# Side-chain substitutions in a minibinder against a CoA-binding domain-containing protein

The target is a bacterial CoA-binding domain-containing protein.

Target sequence: MTEVVAIIGASEKPDRYANKGMHALQKHGHEVVLVNPFKKEVEGQTCLHSVVDYNEKIDTVTLYVNPKRFQDHIQDVIKAEPKRVIMNPGTENDEHQQVLEDARITVLRACTLVLLSTNQF

Starting binder sequence: DLLILLLEFIVKMAEKLRKSGLSKKDFKKYEKVFQKFVNYLQENPKIDPKIAEDFFKKSLSFAKKAGSQEAIDLAKNYFKRFKKLAAQ

Backbone model:
């Protein structure tokens, strides 16, 4: 039911989908791990530089960075061995999907906000 | 909620067209269309119905090119729902 969800591209800006996603995930009872190497914190919660800086299991990684920026994270995501990666609208990349699937990580081209709003997360 | 409806449509239509008979070249053209619309939605809290309508029309055009009745029906269904919700 509840998961540990890493947000790559965490944002403090309320209009950004990453911020809306953070709040929606928390409202649904998920533990949220914030990843953004360009931010120290969002709303008082620490932003990690990478998913590998989180010392426990991450179930889902949800992407809010473009593919160029995700290139810097993909090897660490593979090391973290999440069950799945969600490629939100605007983050999709065929080559990244193939690399993740070759590492036995499920890739879902979906919108985290829609999944939560429709009880499909 | 207009935003949730549009985001849901974007995801479903992109997946239908990606798995359709649409060529990889034509799907990449559609990706540019939907990414431009995604950027628009993120930057504009109030959605201009004409911009959303244009996106539905372009999506329908690609669905017809793909020969996918499922994609055609999806575009028509979501456009009807969008018009009803936008009129409120």

All structures and outcomes are computed rather than measured, with each effect drawn from a comparison of predicted interfaces.

## Helix 1 and its nonpolar contacts

The first trial, Ile4Lys/Val11Ile, is expected to weaken the complex with the target greatly. In the starting binder, Ile4 rests against target Leu113 and Val11 against target Ala110 and Cys111, whereas the variant cannot be placed with confidence. A charge beside leucine or extra bulk at position 11 could be responsible, but the two substitutions are not separated. The starting design remains the running best.

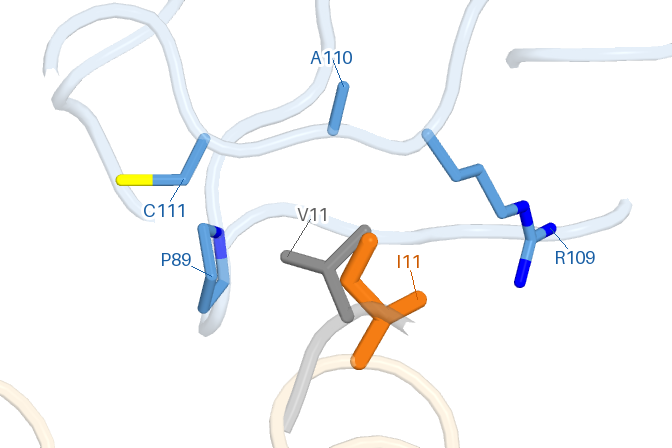
Val11Ile near target Pro89, Arg109, Ala110 and Cys111, with the old side chain in gray, the new one in orange and target residues in blue. In every panel, a dashed line is a polar contact in that particular model; the discussion ignores those that don't recur across predictions.

With Leu3Tyr, the predicted hold of the binder on the target loosens. Leu3, near the start of helix 1, lies against target Tyr17, which the new tyrosine only grazes. The branched aliphatic chain appears to meet this ring better than a second ring does, and leucine stays.

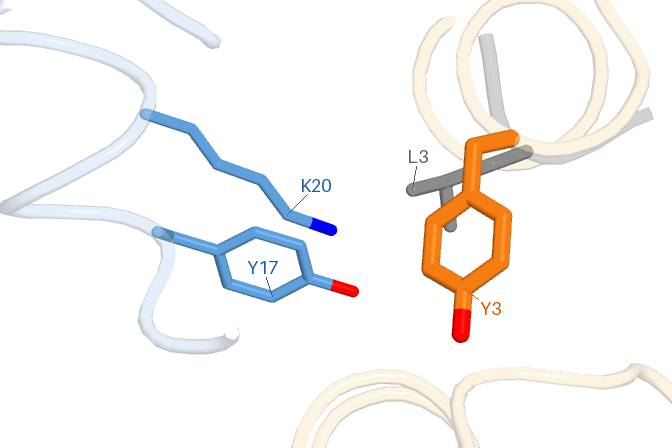
Leu3Tyr beside target Tyr17 and Lys20.

## Contacts around target Arg16, Tyr17 and Glu92

Benchmarked against the running best, the Gln42Val variant ranks far lower for predicted binding. Gln42, in binder helix 2, hydrogen-bonds to target Arg16 and lies against both Arg16 and Tyr17. Valine retains only the Tyr17 contact, which suggests that the position needs a polar group able to reach the target.

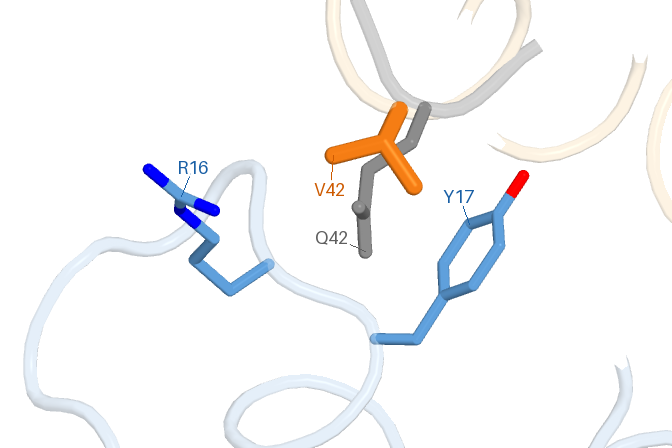
Gln42Val beside target Arg16 and Tyr17.

Phe34Thr is predicted to make the binder engage the target much as before. The helix 2 phenylalanine leans on target Glu92, while the smaller threonine finds no lasting partner. Contact between this ring and an acidic loop residue apparently contributes little. With nothing gained, Phe34 is retained.

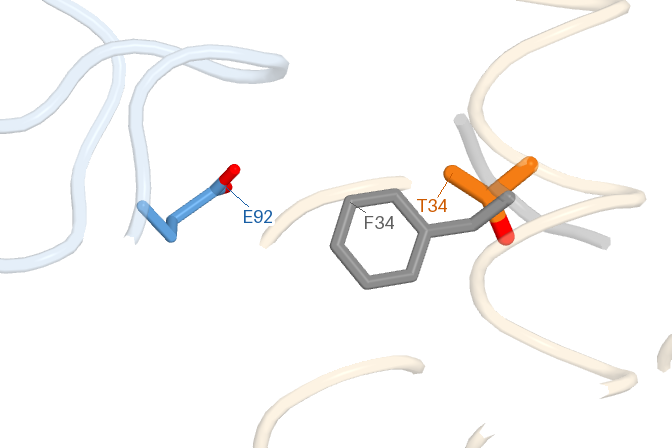
Phe34Thr near target Glu92.

The computed consequence of Leu7Phe is roughly preserved binding. In helix 1, phenylalanine keeps the leucine's contacts with target Tyr17 and Cys111 and also reaches Pro89, while the backbone of binder Leu41 gains a hydrogen bond to Tyr17. The ring is accommodated, but the added contacts bring no clear advantage, and Leu7 stays.

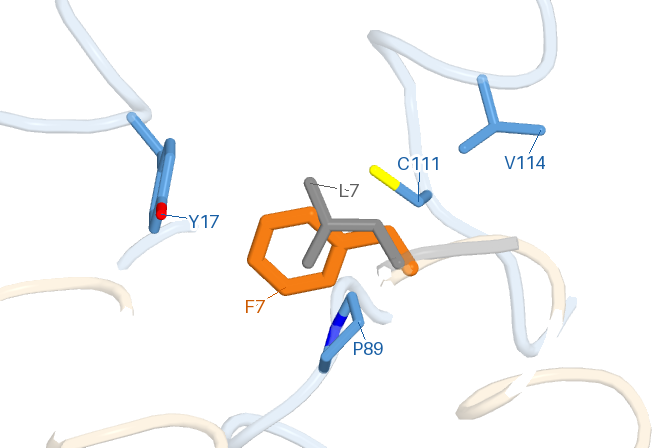
Leu7Phe among target Tyr17, Pro89, Cys111 and Val114.

Glu8Ala/Gln42Val is expected to weaken the complex severely. Binder Glu8 ordinarily lies against target Val114 and Gln42 bonds to target Arg16, but no reliable arrangement emerges for the variant. Gln42Val alone already carries a large penalty, so the trial says little about alanine at position 8.

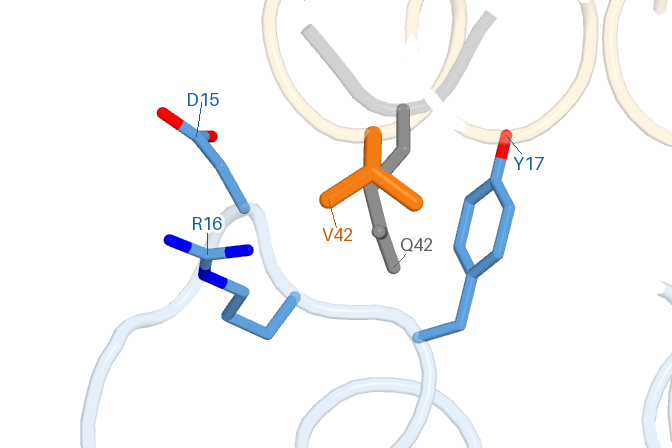
Gln42Val, from the paired substitution, near target Asp15, Arg16 and Tyr17.

With Gln42Asp, the modelled hold on the target tightens. Aspartate stays against target Arg16 and Tyr17, forming a salt bridge with the arginine and a hydrogen bond to the tyrosine's backbone. Binder Phe34 also gains contact with target Pro89. A carboxylate plausibly suits a site that offers both a positive charge and a backbone donor. This variant becomes the running best.

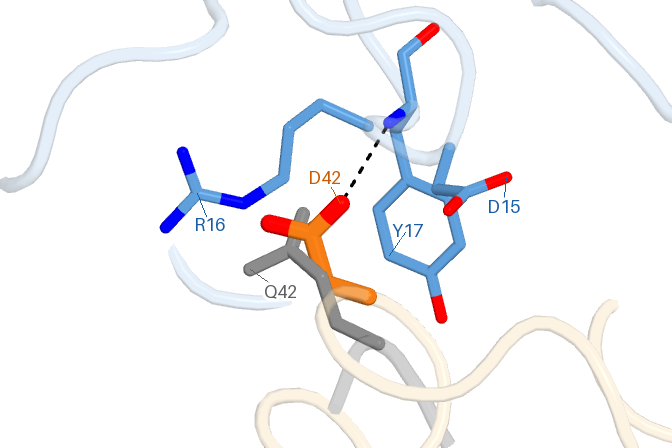
Gln42Asp beside target Asp15, Arg16 and Tyr17.

Set against the new running best, Gln35Glu/Glu43Gln ranks lower for predicted binding and is dropped. In helix 2, Gln35 only brushes target Gly90 and Glu43 only brushes target Arg16, and neither replacement holds a stable contact. Adding negative charge near target Glu92 or removing it near Arg16 may be unfavorable, although such faint contacts cannot establish the cause.

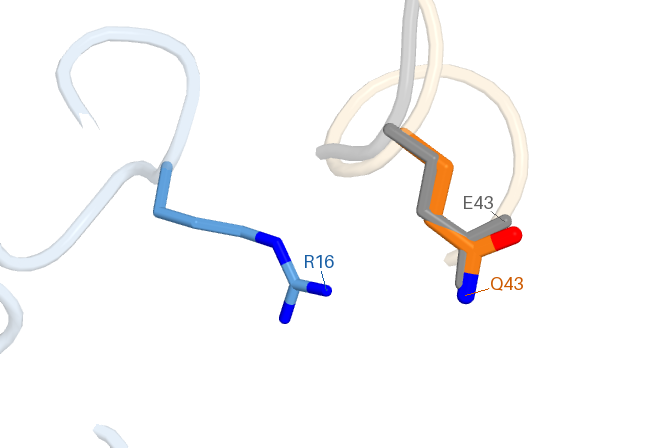
Glu43Gln near target Arg16.

Gln35Arg/Leu41Met is predicted to make the design bind the target better. Where Gln35 scarcely reached target Gly90, Arg35 lies against it, hydrogen-bonds to the backbone of Glu92 and forms a salt bridge with that residue's side chain. Met41 touches target Tyr17 more lightly than Leu41 did. Elsewhere in the binder, Val38 gains contact with Tyr17, Phe34 leaves target Pro89, and Glu31 comes close to the like charge of Glu92. The arginine's new bonds are an attractive explanation, but neither substitution is tested alone. Both are carried forward.

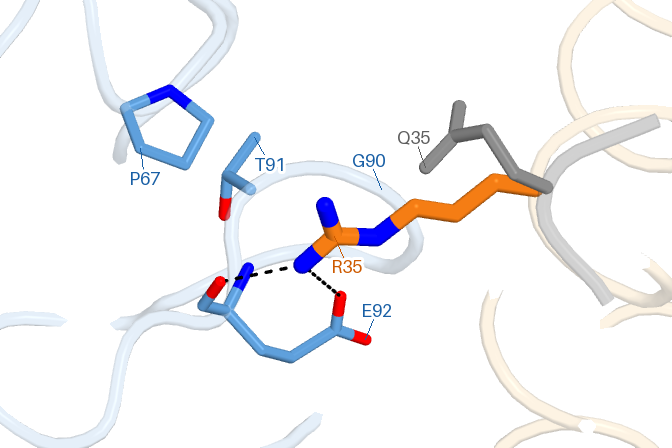
Gln35Arg with target Pro67, Gly90, Thr91 and Glu92.

## The target loop at Ala110

The predicted consequence of Val11Leu is greatly weakened binding. In the running best, binder Val11 contacts target Ala110, whereas leucine also reaches Pro89, Cys111 and Val114. Meanwhile, the salt bridge between binder Asp42 and target Arg16 disappears. The longer side chain may shift the way the binder sits, gaining local contact at the expense of the fit elsewhere. Val11 is kept.

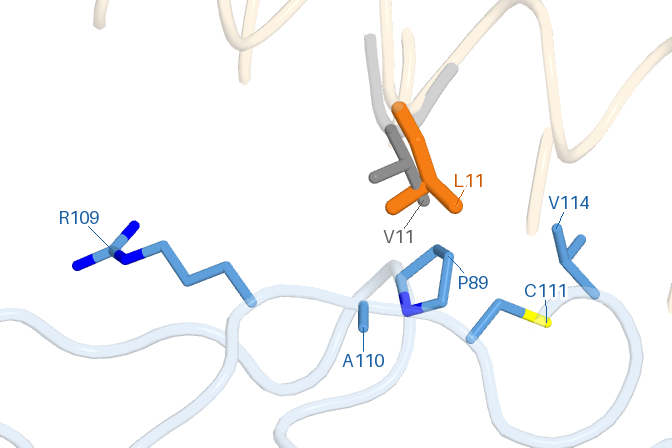
Val11Leu among target Pro89, Ala110, Cys111 and Val114.

## Binder position 42

Asp42Gln, which restores the original residue, is expected to strengthen the complex. Glutamine gives up the salt bridge but still lies against target Arg16 and Tyr17. Like aspartate, it bonds to the Tyr17 backbone through its side chain and to Tyr17 through its own backbone. Binder Val11 regains target Cys111, and binder Pro45 loses target Asp15.

The earlier preference for aspartate is thus reversed now that Arg35 and Met41 are present. Perhaps the binder sits differently enough to favor the longer side chain, which would make the best residue here dependent on the rest of the helix. The variant becomes the running best.

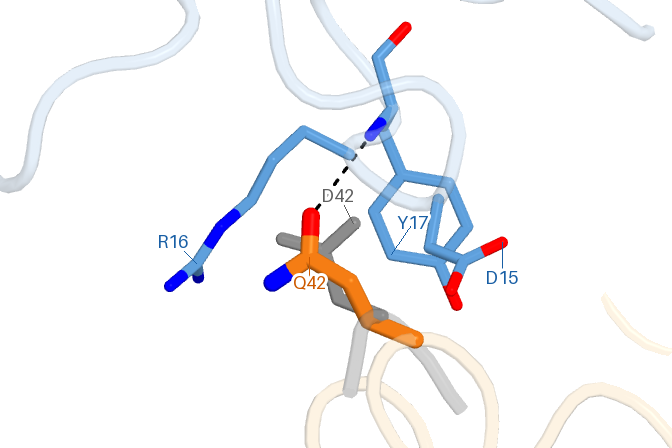
Asp42Gln beside target Asp15, Arg16 and Tyr17.

With Gln42Met, the computed hold on the target loosens sharply. Methionine still touches target Tyr17, but the hydrogen bonds and the contact with Arg16 are gone. Binder Glu31 also moves away from the like-charged target Glu92, without making up the loss. Because methionine resembles glutamine in length, the result points to a role for the polar amide.

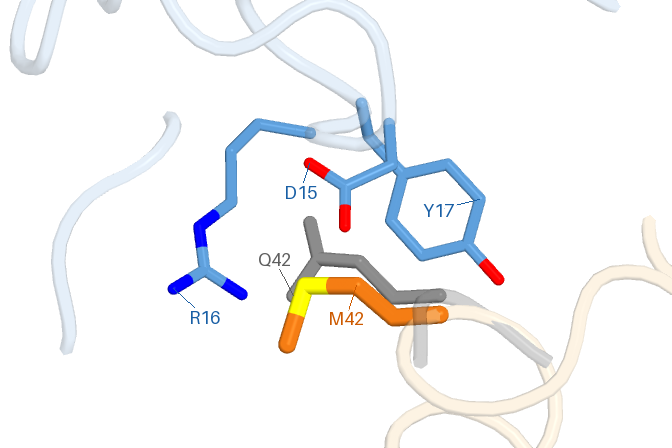
Gln42Met beside target Asp15, Arg16 and Tyr17.

Compared with the running best, Gln42Asn ranks lower for predicted binding. Asparagine reproduces the glutamine's contacts and hydrogen bonds, yet binder Ile4 loses target Ser117 and binder Val38 loses target Tyr17. The shorter amide may keep its bonds only by drawing the binder slightly out of position, so Gln42 stays.

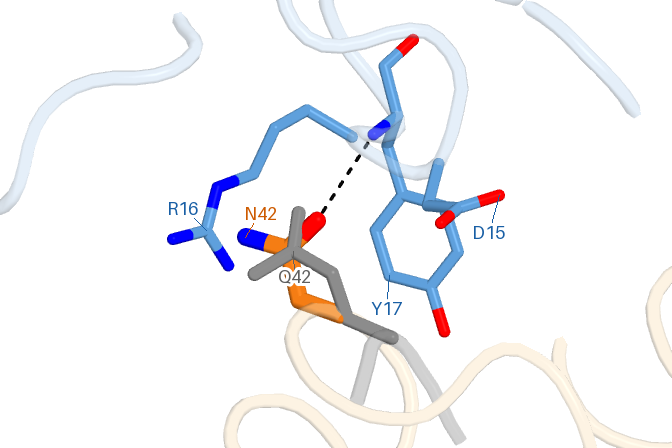
Gln42Asn beside target Asp15, Arg16 and Tyr17.

## Helix 1 along target Cys111 to Ser117

Leu7Tyr/Ile10Gln is predicted to make the design bind far worse. Binder Leu7 rests on target Cys111 and Ile10 has no persistent target contact, while the variant yields no dependable model of the complex. Since phenylalanine was tolerated at position 7 in the starting design, ring size alone seems an unlikely cause. Burial of the tyrosine hydroxyl, or disturbance of the binder's own packing by Gln10, could each contribute. Neither is adopted.

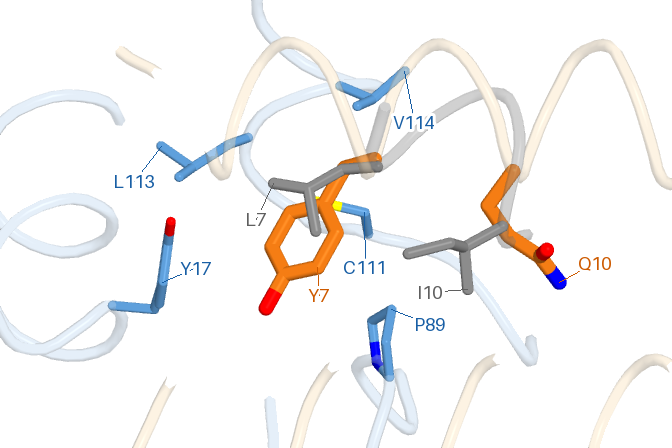
Leu7Tyr/Ile10Gln near target Tyr17, Pro89, Cys111, Leu113 and Val114.

The modelled consequence of Ile4Leu is weakened binding. Binder Ile4 spans Leu113 and Ser117, which lie a turn apart on a target helix. Leucine reaches only Leu113, and binder Val38 also loses target Tyr17. As the two side chains are isomers, the preference for isoleucine probably reflects where the chain branches.

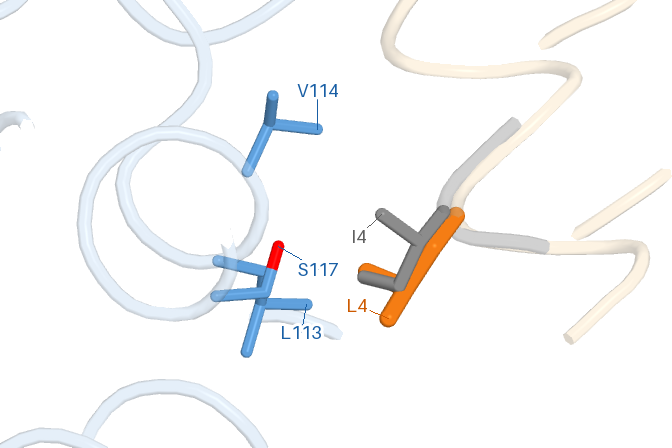
Ile4Leu beside target Leu113, Val114 and Ser117.

## Helix 2 around target Tyr17

Gln42Arg is expected to weaken the complex markedly. Arginine still lies against target Arg16 and Tyr17, but it brings a positive charge next to Arg16 and lacks the glutamine's hydrogen bond to the Tyr17 backbone. In helix 1, Ile4 loses target Ser117 and Val11 loses target Cys111. Repulsion and the missing hydrogen-bond acceptor are plausible causes, and the running best stands.

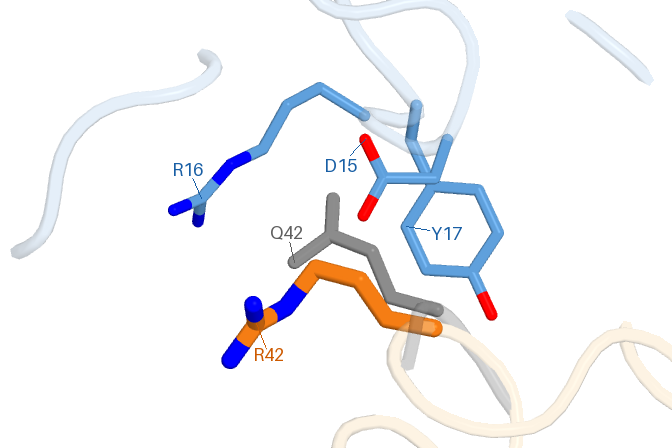
Gln42Arg beside target Asp15, Arg16 and Tyr17.

With Met41Gly, the predicted hold on the target is essentially unchanged. Both residues merely skim target Tyr17, although binder Ile4 loses target Ser117 in the variant. The methionine side chain therefore seems to add little, which indirectly supports Arg35 as the source of their earlier joint gain. Met41 remains.

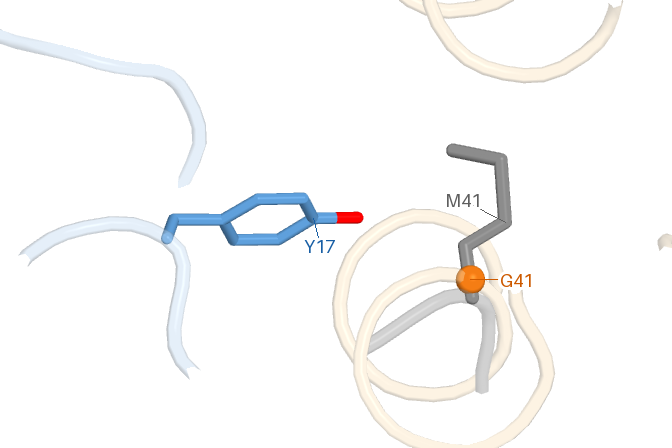
Met41Gly near target Tyr17.

Benchmarked against the running best, Met41Tyr ranks lower for predicted binding and is not kept. Tyrosine engages target Tyr17 as faintly as methionine does, while binder Leu3 loses Tyr17 and binder Val38 loses target Pro89. A position that can do without a side chain may still disturb other contacts when given a bulky, rigid one.

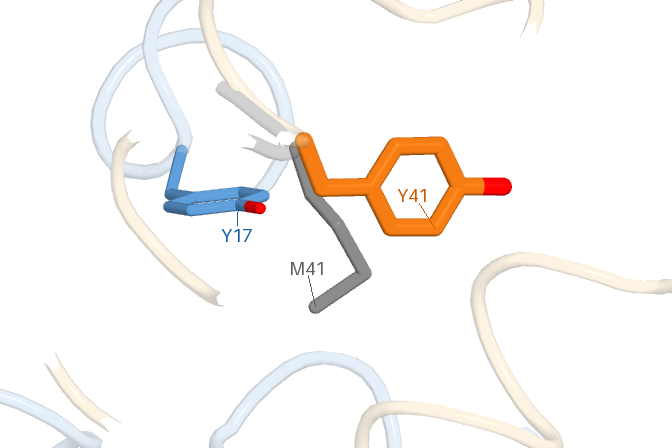
Met41Tyr near target Tyr17.

Val38Leu is predicted to leave the design binding about as well as before. Leucine preserves the valine's contacts with target Tyr17 and Pro89 and the hydrogen bond from its backbone to Tyr17. Binder Val11 gains Pro89, while the backbone of binder Gln42 loses its bond to Tyr17. These changes may offset one another, and Val38 stays.

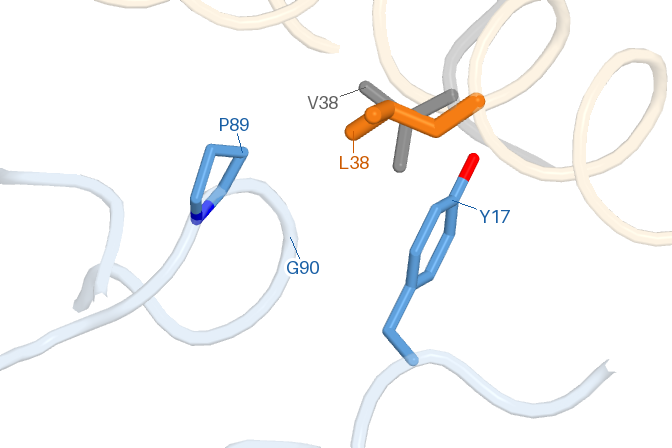
Val38Leu beside target Tyr17, Pro89 and Gly90.

## The interface as a whole

The best design overall differs from the start by Gln35Arg/Leu41Met. It ranks far above the starting design for predicted binding, and its interface is modelled with confidence.

Final binder sequence: DLLILLLEFIVKMAEKLRKSGLSKKDFKKYEKVFRKFVNYMQENPKIDPKIAEDFFKKSLSFAKKAGSQEAIDLAKNYFKRFKKLAAQ

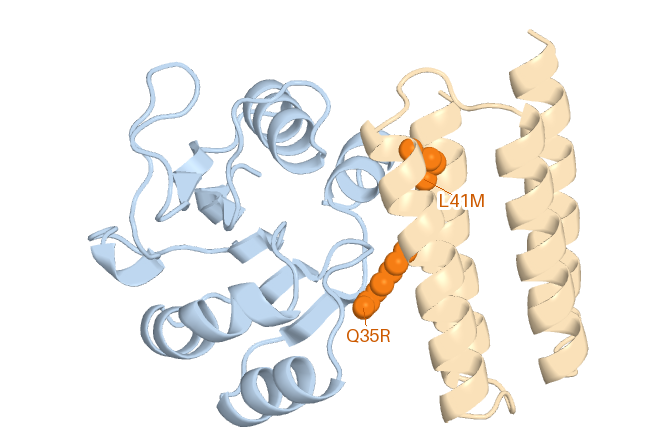
The final complex, with the target in pale blue, the binder in pale orange and the side chains changed by Gln35Arg/Leu41Met as orange spheres.

On binder helix 2, the predictions favor polar residues matched to their partners. Position 42 needs a side chain that can accept a hydrogen bond from the target's Arg16–Tyr17 segment. Glutamine does best alongside Arg35 and Met41, aspartate surpasses it in the starting background, and asparagine falls short in the final one. Arginine at position 35 complements target Glu92, though its benefit is inferred from a paired substitution. Between them, valine or leucine at position 38 covers target Tyr17 and Pro89. Positions 34 and 41 tolerate smaller residues.

On helix 1, the predictions favor nonpolar side chains of particular shapes: leucine at position 3 against target Tyr17, isoleucine at 4 against Leu113 and Ser117, leucine or phenylalanine at 7 against Cys111, and a compact valine at 11 against Ala110 and Cys111.

The predictions disfavor valine, methionine or arginine at position 42, tyrosine at 3 or 41, and leucine at 11, despite the extra contacts that leucine makes. Paired substitutions also suggest caution with charged or polar residues on the nonpolar face of helix 1.